# Changing a minibinder against DNA 3'-5' helicase II

Target, DNA 3'-5' helicase II: MDKRVMFAVAGSGKTTLLVHRLSLEKRALIVTYTDNNYRHLRNSIIKRFGHVPKNINLLSYFTFLHSFCYRPLLQVHLETRGISFRTPPPRTLKLKRDDMAYYASKSGSLYHGRLAKLVESAGAIPDVIARMERFYDEFYVDEIQDLAGHDFNLLMALAKAKIEMLFVGDFYQHTFDTSRDGNVNSSLHAEIGKYERHFQKAGIIIDKETLSRSWRCGVTVCDFIRANLGIDMRSQYTYETDIISLANQADANAVHADASVVKLFYQEHYKYGCVSNNWGASKGLDHYNDVCVVLGATHWKNYEKLSLGELPPQTKNKLYVAISRTRGKLYLVPERLFKSFKTV

Starting binder: METLVELIKNNKKYVLRPFSIYLDDAEFETSDDDEKYHIKVIKKSLKKLDLSEEDKEIILKELKEVYKKIKNGEKIDTFEAFESILKKVK

Computed backbone of the complex, before any changes:
Amino acid sequence: MDKRVMFAVAGSGKTTLLVHRLSLEKRALIVTYTDNNYRHLRNSIIKRFGHVPKNINLLSYFTFLHSFCYRPLLQVHLETRGISFRTPPPRTLKLKRDDMAYYASKSGSLYHGRLAKLVESAGAIPDVIARMERFYDEFYVDEIQDLAGHDFNLLMALAKAKIEMLFVGDFYQHTFDTSRDGNVNSSLHAEIGKYERHFQKAGIIIDKETLSRSWRCGVTVCDFIRANLGIDMRSQYTYETDIISLANQADANAVHADASVVKLFYQEHYKYGCVSNNWGASKGLDHYNDVCVVLGATHWKNYEKLSLGELPPQTKNKLYVAISRTRGKLYLVPERLFKSFKTV
Amino acid sequence: METLVELIKNNKKYVLRPFSIYLDDAEFETSDDDEKYHIKVIKKSLKKLDLSEEDKEIILKELKEVYKKIKNGEKIDTFEAFESILKKVK
């Protein structure tokens, strides 16, 4: 059974590759975390086949976890009703992991962030594996880097299933955490080598080459990302584009007023009165052309010192997402030159 | 201390698990052979219930009807549907 994870770079066409591997003959389960990626995958499947074929089951991760893993195997015994998306009461951290009160409220609502651990603690993983093997020939996970904590551990345990597997993701596009339970895998995304070892222990082959080139960014932006962020990103193209550091107020004013250039802010983009988004919120967006990345005082200081790679991991990943949105020019501007535009 | 696995297996409703699996699998299944497999399992599980043969036939019929509805795209709470079916024979 071939089981692999492909580490992609931004704009490398990982969804296209995944969808191209689907067939009308193989029963495929496809799982992804975000609603945006679910819709993107669904649209890509429909574009290729004209519809969603009967042999292809596309699920959000939570639907997979709840409807495939939990409900058929456990709900009749545990009599839960509904899902809580609220943080569990802190007192529940004292409970033993065999105590159902750890996993559900008194009203029977499952704490969404503990559901993967419940599937494990209830001894259901072998039954989930058997169900996967019976219904599917292939298991795909897109945006694997979006899964952390107990959710990631569940996927590694399911890697024992005797079916073909392909996981795809960009390690450096991890900009948020899923399901937290104390310190479970709290450093999962802190260092790529530690992340890789989890896949190796699960018997998953790591492929860093197939999706190593961007179809979005030209050589100049890819070189910038490699040199400043330490991310080995390459371009499919040979052409160069401009990277422009804005040094004066007149140039900053011109870029602020230019509706063809999206301005990407660390936070509170809406306060600056321009065509804008936040760094992390731009993840998955593919429609920008020229991009202006607005750097806060600390970020700009690190840029000038050639130490952007020393930013905290999630901050560095958000910056990587923002920079890699451009198809054309990349402007870098210190937030101080945008100060006069910021409202209340 | 009793593990969560032990608590589940000691639950008197454990014998009902195949019926829940049948209904919940409807949205994931791609062939008629999958349903035929489930029907064999359900029939074995019905033999374990202390019910009349008439009541067992009602349960099987009602389960098949709910299964078809889910397969046709109706959004049904499978747990509530299963409990409703059981009330018809109790």

All structures and binding effects here are computed predictions, and none has been tested by experiment.

## Design 1: aspartate 25 to asparagine

Asp25, in the binder's second helix, forms salt bridges with the target's Arg131 and Arg134 and rests against Phe135. Is changing it to asparagine beneficial, detrimental or neutral?

Prediction: Neutral. The starting binder remains the incumbent.

Asn25 hydrogen-bonds to Arg131 and still touches Phe135. The binder's Asp34 now pairs with Arg134, which may compensate for the lost charge.

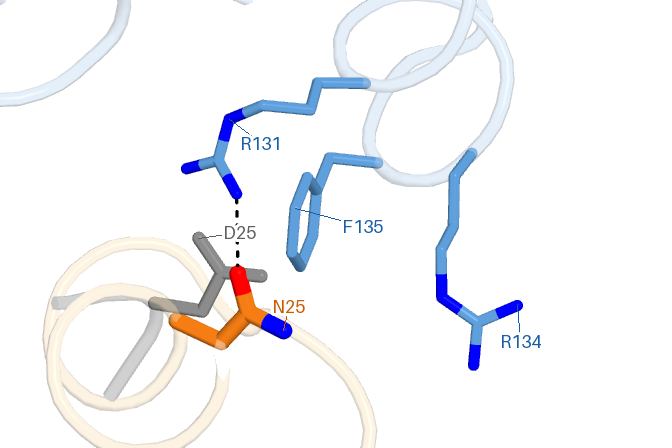
Aspartate 25 (old side chain, gray) to asparagine (new, orange), with the target's Arg131, Arg134 and Phe135 in blue. Here and below, any dashes link polar atoms that lie close in one sampled model; only those that persist from model to model count as bonds in the text.

## Design 2: threonine 30 to lysine, histidine 38 to aspartate, phenylalanine 79 to tyrosine

The binder's loop residue Thr30 grazes the target's Arg27, Lys54 and Asn55. His38, in helix 3, brushes Arg134 and Phe135, while Phe79, in helix 5, lies against the target's Gln75, Val76, Glu79 and Arg81. Would lysine, aspartate and tyrosine, respectively, leave binding unaffected?

Prediction: No, binding would rise greatly. This design becomes the incumbent.

Asp38 forms a salt bridge with Arg134. Lys30 meets Phe135, though it sits near Arg134's like charge, and Tyr79 keeps Gln75 and Val76. The new charge pair plausibly helps, but no change can be credited alone.

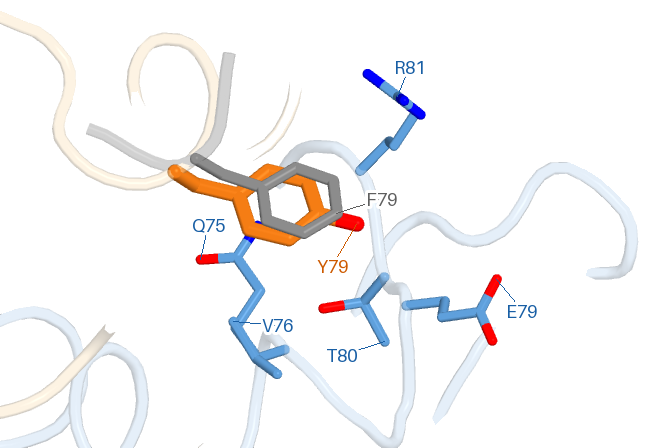
Phenylalanine 79 to tyrosine, with the target's Gln75, Val76, Glu79 and Arg81.

## Design 3: leucine 4 to lysine, asparagine 11 to glutamine, leucine 16 to glutamine

In the binder's first helix, Leu4 contacts the target's Asp98, Ser121 and Ala122, with a backbone hydrogen bond to Asp98. The loop residue Asn11 hydrogen-bonds to His77's backbone, and Leu16, in helix 2, touches Val76. Does putting lysine at 4 and glutamine at 11 and 16 cost any binding?

Prediction: Yes, much binding is lost. The incumbent stays.

The design cannot be placed reliably on the target. Replacing two leucines with polar residues may weaken hydrophobic packing, though the three effects cannot be separated.

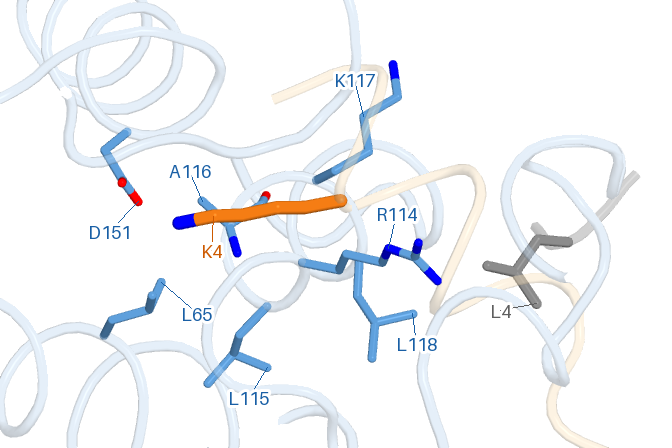
Leucine 4 to lysine, overlaid on the earlier design's pose, with target residues including Arg114, Lys117 and Leu118.

## Design 4: aspartate 24 to tyrosine, glutamate 29 to alanine, aspartate 34 to phenylalanine

The binder's Asp24, in helix 2, pairs with the target's Arg71 and touches Pro72. Glu29, in a loop, skims Phe135, and Asp34, in helix 3, skims Arg134. Is replacing them with tyrosine, alanine and phenylalanine, respectively, beneficial, detrimental or neutral?

Prediction: Detrimental. The incumbent stays.

Tyr24 lies against Arg71 and Pro72 and hydrogen-bonds to Gln75. Phe34 reaches Phe135, while Ala29 makes no lasting contact. Removing three acids near an arginine-rich surface may outweigh the added packing.

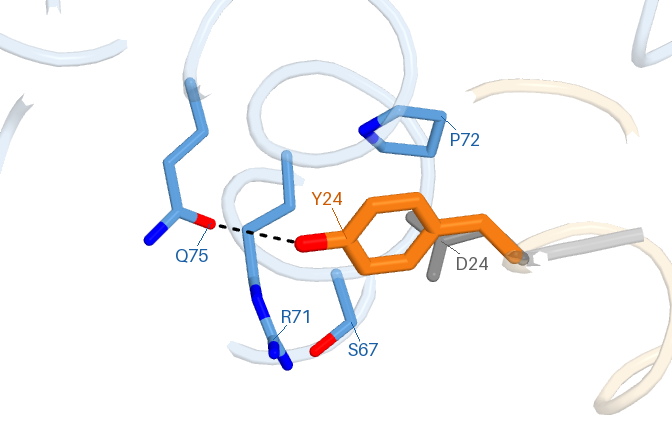
Aspartate 24 to tyrosine, with the target's Ser67, Arg71, Pro72 and Gln75.

## Design 5: phenylalanine 82 to valine

Phe82, in the binder's fifth helix, presses against the target's Val76. Would valine leave binding unaffected?

Prediction: No, binding would rise. This design becomes the incumbent.

Val82 only grazes Val76, while the binder's Asn11 gains packing with the target's His77. A smaller side chain may let neighbors settle better, but the contacts offer no clear explanation.

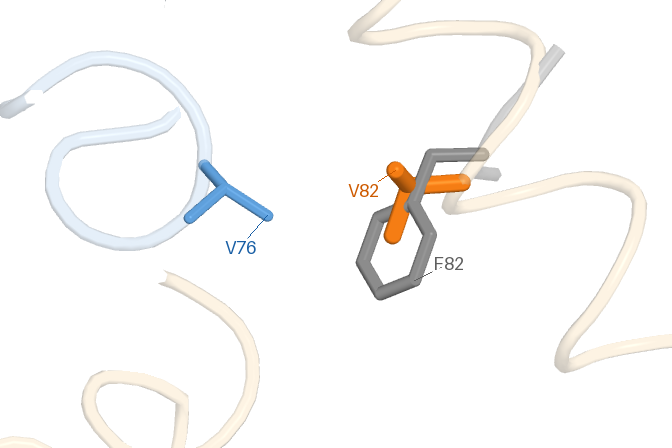
Phenylalanine 82 to valine, with the target's Val76.

## Design 6: glutamate 2 to lysine, serine 20 to asparagine, leucine 86 to isoleucine

Near the binder's N-terminus, Glu2 brushes the target's Asp98. Ser20, in helix 2, hydrogen-bonds to Pro72's backbone and touches Val76. Leu86, in helix 5, has no lasting target contact. Do lysine, asparagine and isoleucine, respectively, cost any binding?

Prediction: Yes, the loss is large. The incumbent stays.

Asn20 loses the hydrogen bond and hardly reaches Val76, and neither Lys2 nor Ile86 engages the target. The binder also loses Leu4's hydrogen bond to Asp98 and Asp25's salt bridge with Arg134, suggesting a widespread disturbance.

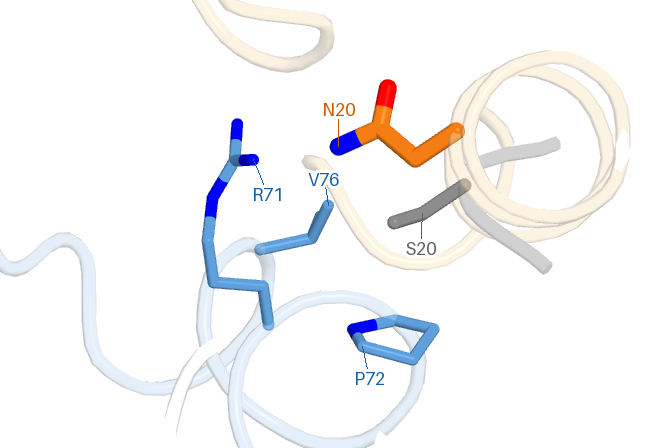
Serine 20 to asparagine, with the target's Arg71, Pro72 and Val76.

## Design 7: valine 5 to isoleucine

Val5, in the binder's first helix, sits against the target's Ala122. Is isoleucine here beneficial, detrimental or neutral?

Prediction: Detrimental. The incumbent stays.

Although larger, Ile5 keeps no consistent target contact. Its extra carbon may prevent the helix from seating as closely against Ala122.

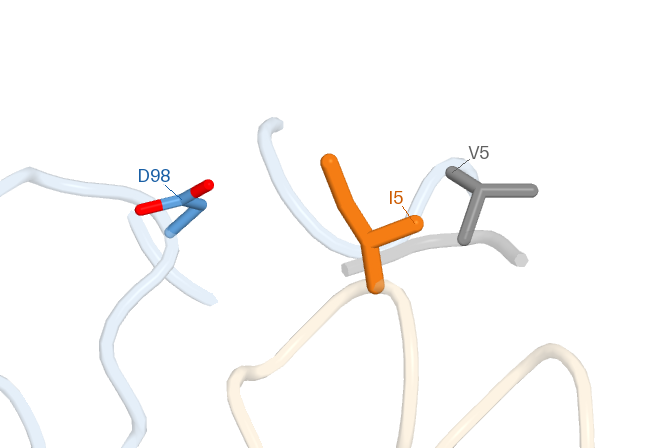
Valine 5 to isoleucine, with the old binder overlaid on the new pose and the target's Asp98 shown.

## Design 8: serine 20 to asparagine

The incumbent's Ser20 hydrogen-bonds to the backbone of the target's Pro72 and touches Val76. Would changing it to asparagine, this time alone, leave binding unaffected?

Prediction: No, binding would drop. The incumbent stays.

Asn20 touches Val76 but again loses the hydrogen bond. Serine's short hydroxyl probably suits the spacing better than a longer amide. The loss is smaller than in design 6, suggesting that the other changes contributed there.

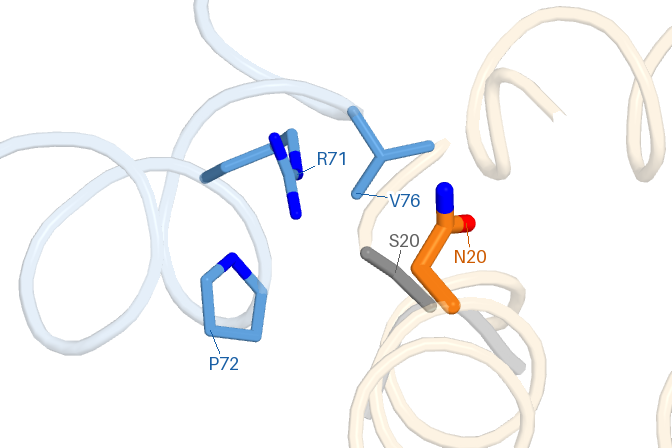
Serine 20 to asparagine alone, with the target's Arg71, Pro72 and Val76.

## Design 9: valine 41 to lysine

Val41, in the binder's third helix, makes no lasting target contact. Does lysine here cost any binding?

Prediction: Yes, binding falls sharply. The incumbent stays.

Lys41 also stays clear of the target, but the binder's Phe28 loses contact with the target's Tyr136. The effect looks indirect: a long, charged side chain may upset the binder's own packing.

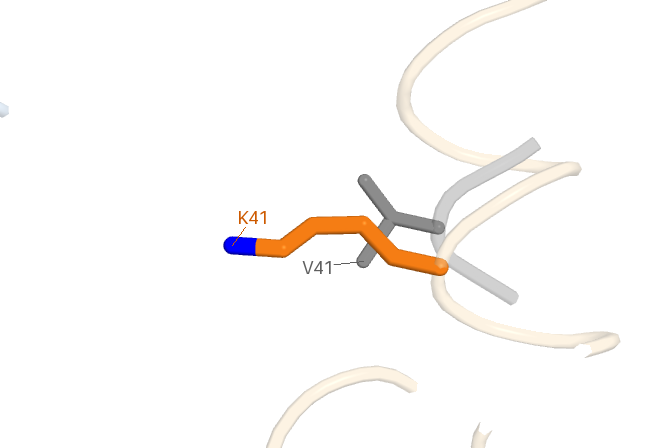
Valine 41 to lysine, with no target residue near enough to show.

## Design 10: isoleucine 21 to tyrosine

Ile21, in the binder's second helix, nestles against the target's Pro72 and Leu73. Is tyrosine here beneficial, detrimental or neutral?

Prediction: Strongly detrimental. The incumbent stays.

No trustworthy bound arrangement emerges. This nonpolar spot probably fits a compact branched side chain and lacks room for a ring with a hydroxyl.

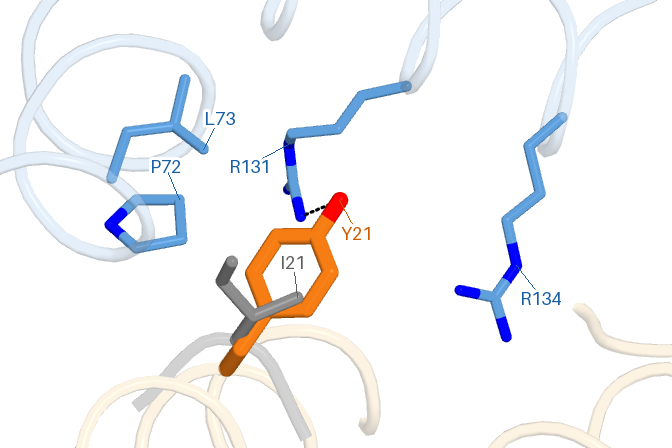
Isoleucine 21 to tyrosine, with the target's Pro72, Leu73, Arg131 and Arg134.

## Design 11: lysine 13 to asparagine

The binder's loop residue Lys13 lies along the target's His77 and Glu79, forming a salt bridge with the latter. Would asparagine leave binding unaffected?

Prediction: No, binding would drop. The incumbent stays.

Asn13 still touches His77 and hydrogen-bonds to Glu79. A short, neutral amide apparently cannot replace lysine's reach and complementary charge.

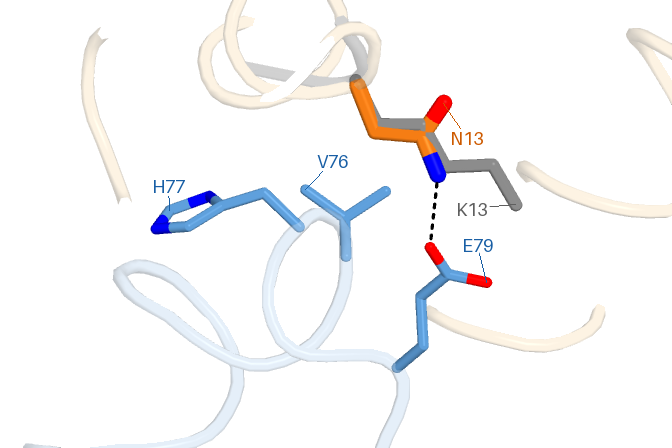
Lysine 13 to asparagine, with the target's Val76, His77 and Glu79.

## Design 12: aspartate 25 to asparagine

The binder's Asp25 still pairs with the target's Arg131 and Arg134 and touches Phe135, but the incumbent now carries the changes from designs 2 and 5. Does asparagine cost any binding here?

Prediction: Yes, a great deal is lost. The incumbent stays.

As in design 1, Asn25 hydrogen-bonds to Arg131 and touches Phe135. The binder's Glu29 picks up Arg134, but its Lys30 shifts and its Phe28 loses the target's Tyr136. Since the same change was neutral earlier, Asp25's charge may matter more for positioning this loop now that it contains Lys30.

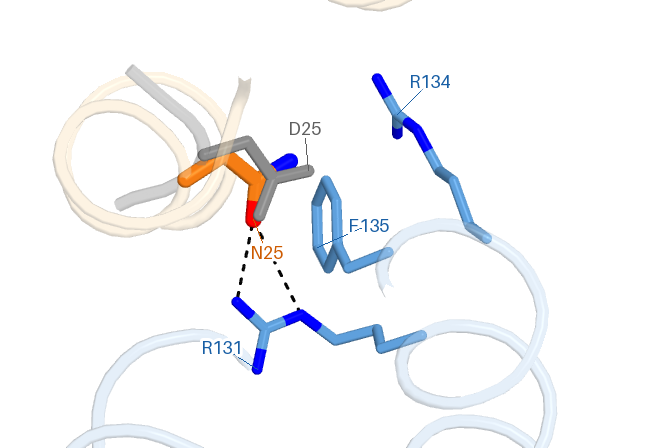
Aspartate 25 to asparagine, with the target's Arg131, Arg134 and Phe135.

## Design 13: leucine 7 to isoleucine

Leu7, in the binder's first helix, makes only glancing contact with the target's Asp98. Is isoleucine here beneficial, detrimental or neutral?

Prediction: Strongly detrimental. The incumbent stays.

The design finds no dependable position on the target. So faint a contact does not explain this, though isoleucine's branching next to the backbone could disturb how the helix packs.

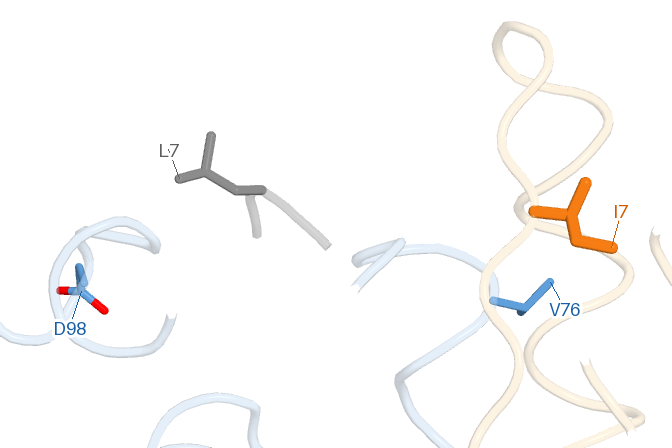
Leucine 7 to isoleucine, overlaid on the earlier design's pose, with the target's Val76 and Asp98.

## Design 14: glutamate 80 to aspartate

Glu80, in the binder's fifth helix, forms a salt bridge with the target's Arg81. Would aspartate leave binding unaffected?

Prediction: Yes, essentially unaffected. The incumbent stays.

Asp80 keeps the salt bridge. Arginine's long, flexible side chain can probably accommodate either acid.

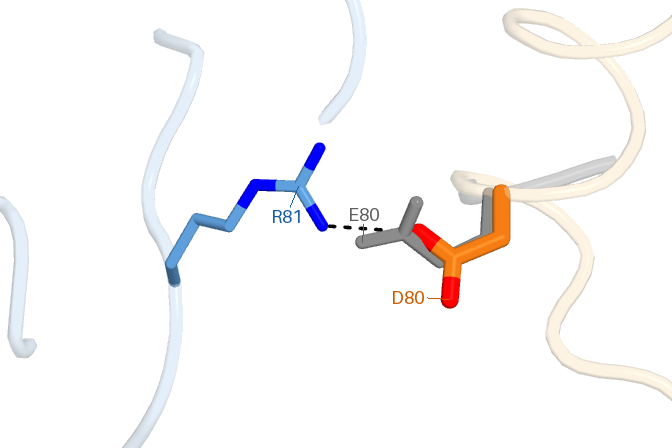
Glutamate 80 to aspartate, with the target's Arg81.

## Design 15: aspartate 24 to histidine

Asp24, in the binder's second helix, pairs with the target's Arg71 and touches Pro72. Does histidine cost any binding?

Prediction: No, it gains binding. This design becomes the incumbent.

His24 lies against Arg71 and Pro72, while the binder's Ile21 lets go of Pro72. The binder's Asp77 takes over the salt bridge with Arg71, so the design may benefit from both ring packing and charge pairing. Tyr24 in design 4 gained no such replacement bridge, though its companion changes blur the comparison.

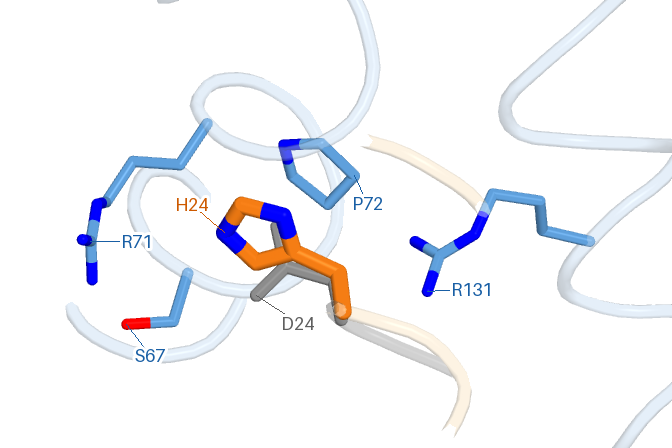
Aspartate 24 to histidine, with the target's Ser67, Arg71, Pro72 and Arg131.

## Design 16: leucine 16 to lysine

Leu16, in the binder's second helix, rests on the target's Val76. Is lysine here beneficial, detrimental or neutral?

Prediction: Detrimental. The incumbent stays.

Lys16 still touches Val76, but helix 1 rearranges: Leu4 gains the target's Met100, while Val5 loses Ala122 and Ile8 loses Leu78. Leucine's hydrophobic bulk may help hold that helix in place, which is consistent with design 3, where glutamine occupied this position.

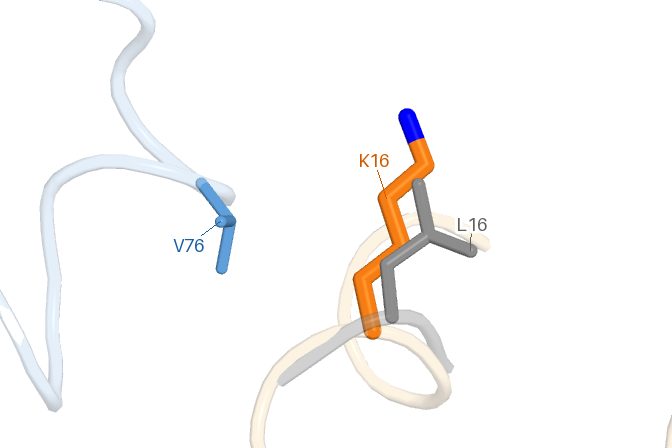
Leucine 16 to lysine, with the target's Val76.

## The final design

Design 15 is the best overall and is predicted to bind far better than the starting binder, with a confidently modeled interface. It carries threonine 30 to lysine, histidine 38 to aspartate, phenylalanine 79 to tyrosine, phenylalanine 82 to valine and aspartate 24 to histidine.

Final sequence: METLVELIKNNKKYVLRPFSIYLHDAEFEKSDDDEKYDIKVIKKSLKKLDLSEEDKEIILKELKEVYKKIKNGEKIDTYEAVESILKKVK

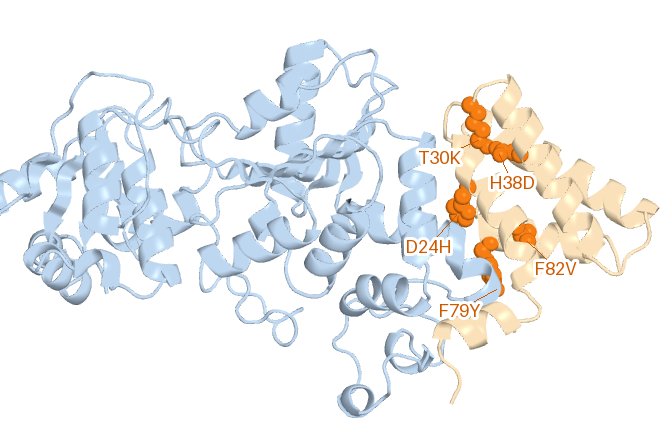
The final complex, with the target pale blue, the binder pale orange and side chains that differ from the start as orange spheres.

## What this target wants from a binder

The predictions favor closely fitted side chains along the target's Pro72 to Leu78 and around Ala122. On the binder, that means aliphatic Leu4, Val5, Ile8, Leu16 and Ile21, with a small hydroxyl at 20 to reach Pro72's backbone. Histidine suits position 24, and valine is preferred to phenylalanine at 82. The binder's Phe28 and Tyr79 add aromatic packing, although neither is tested alone.

They also favor complementary charges. The binder's Asp25 and Asp38 face the target's Arg131 and Arg134 patch, its Asp77 meets Arg71, and either acid at 80 serves Arg81. The binder's Lys13 and Arg17 pair with the target's Glu79 and Asp127, respectively.

The predictions argue against tyrosine at binder position 21, lysine at 16 or 41, isoleucine at 5 or 7, and asparagine at 13, 20 or, in the improved binder, 25. Even residues that scarcely reach the target can matter, and a change tolerated in one design may be costly in another.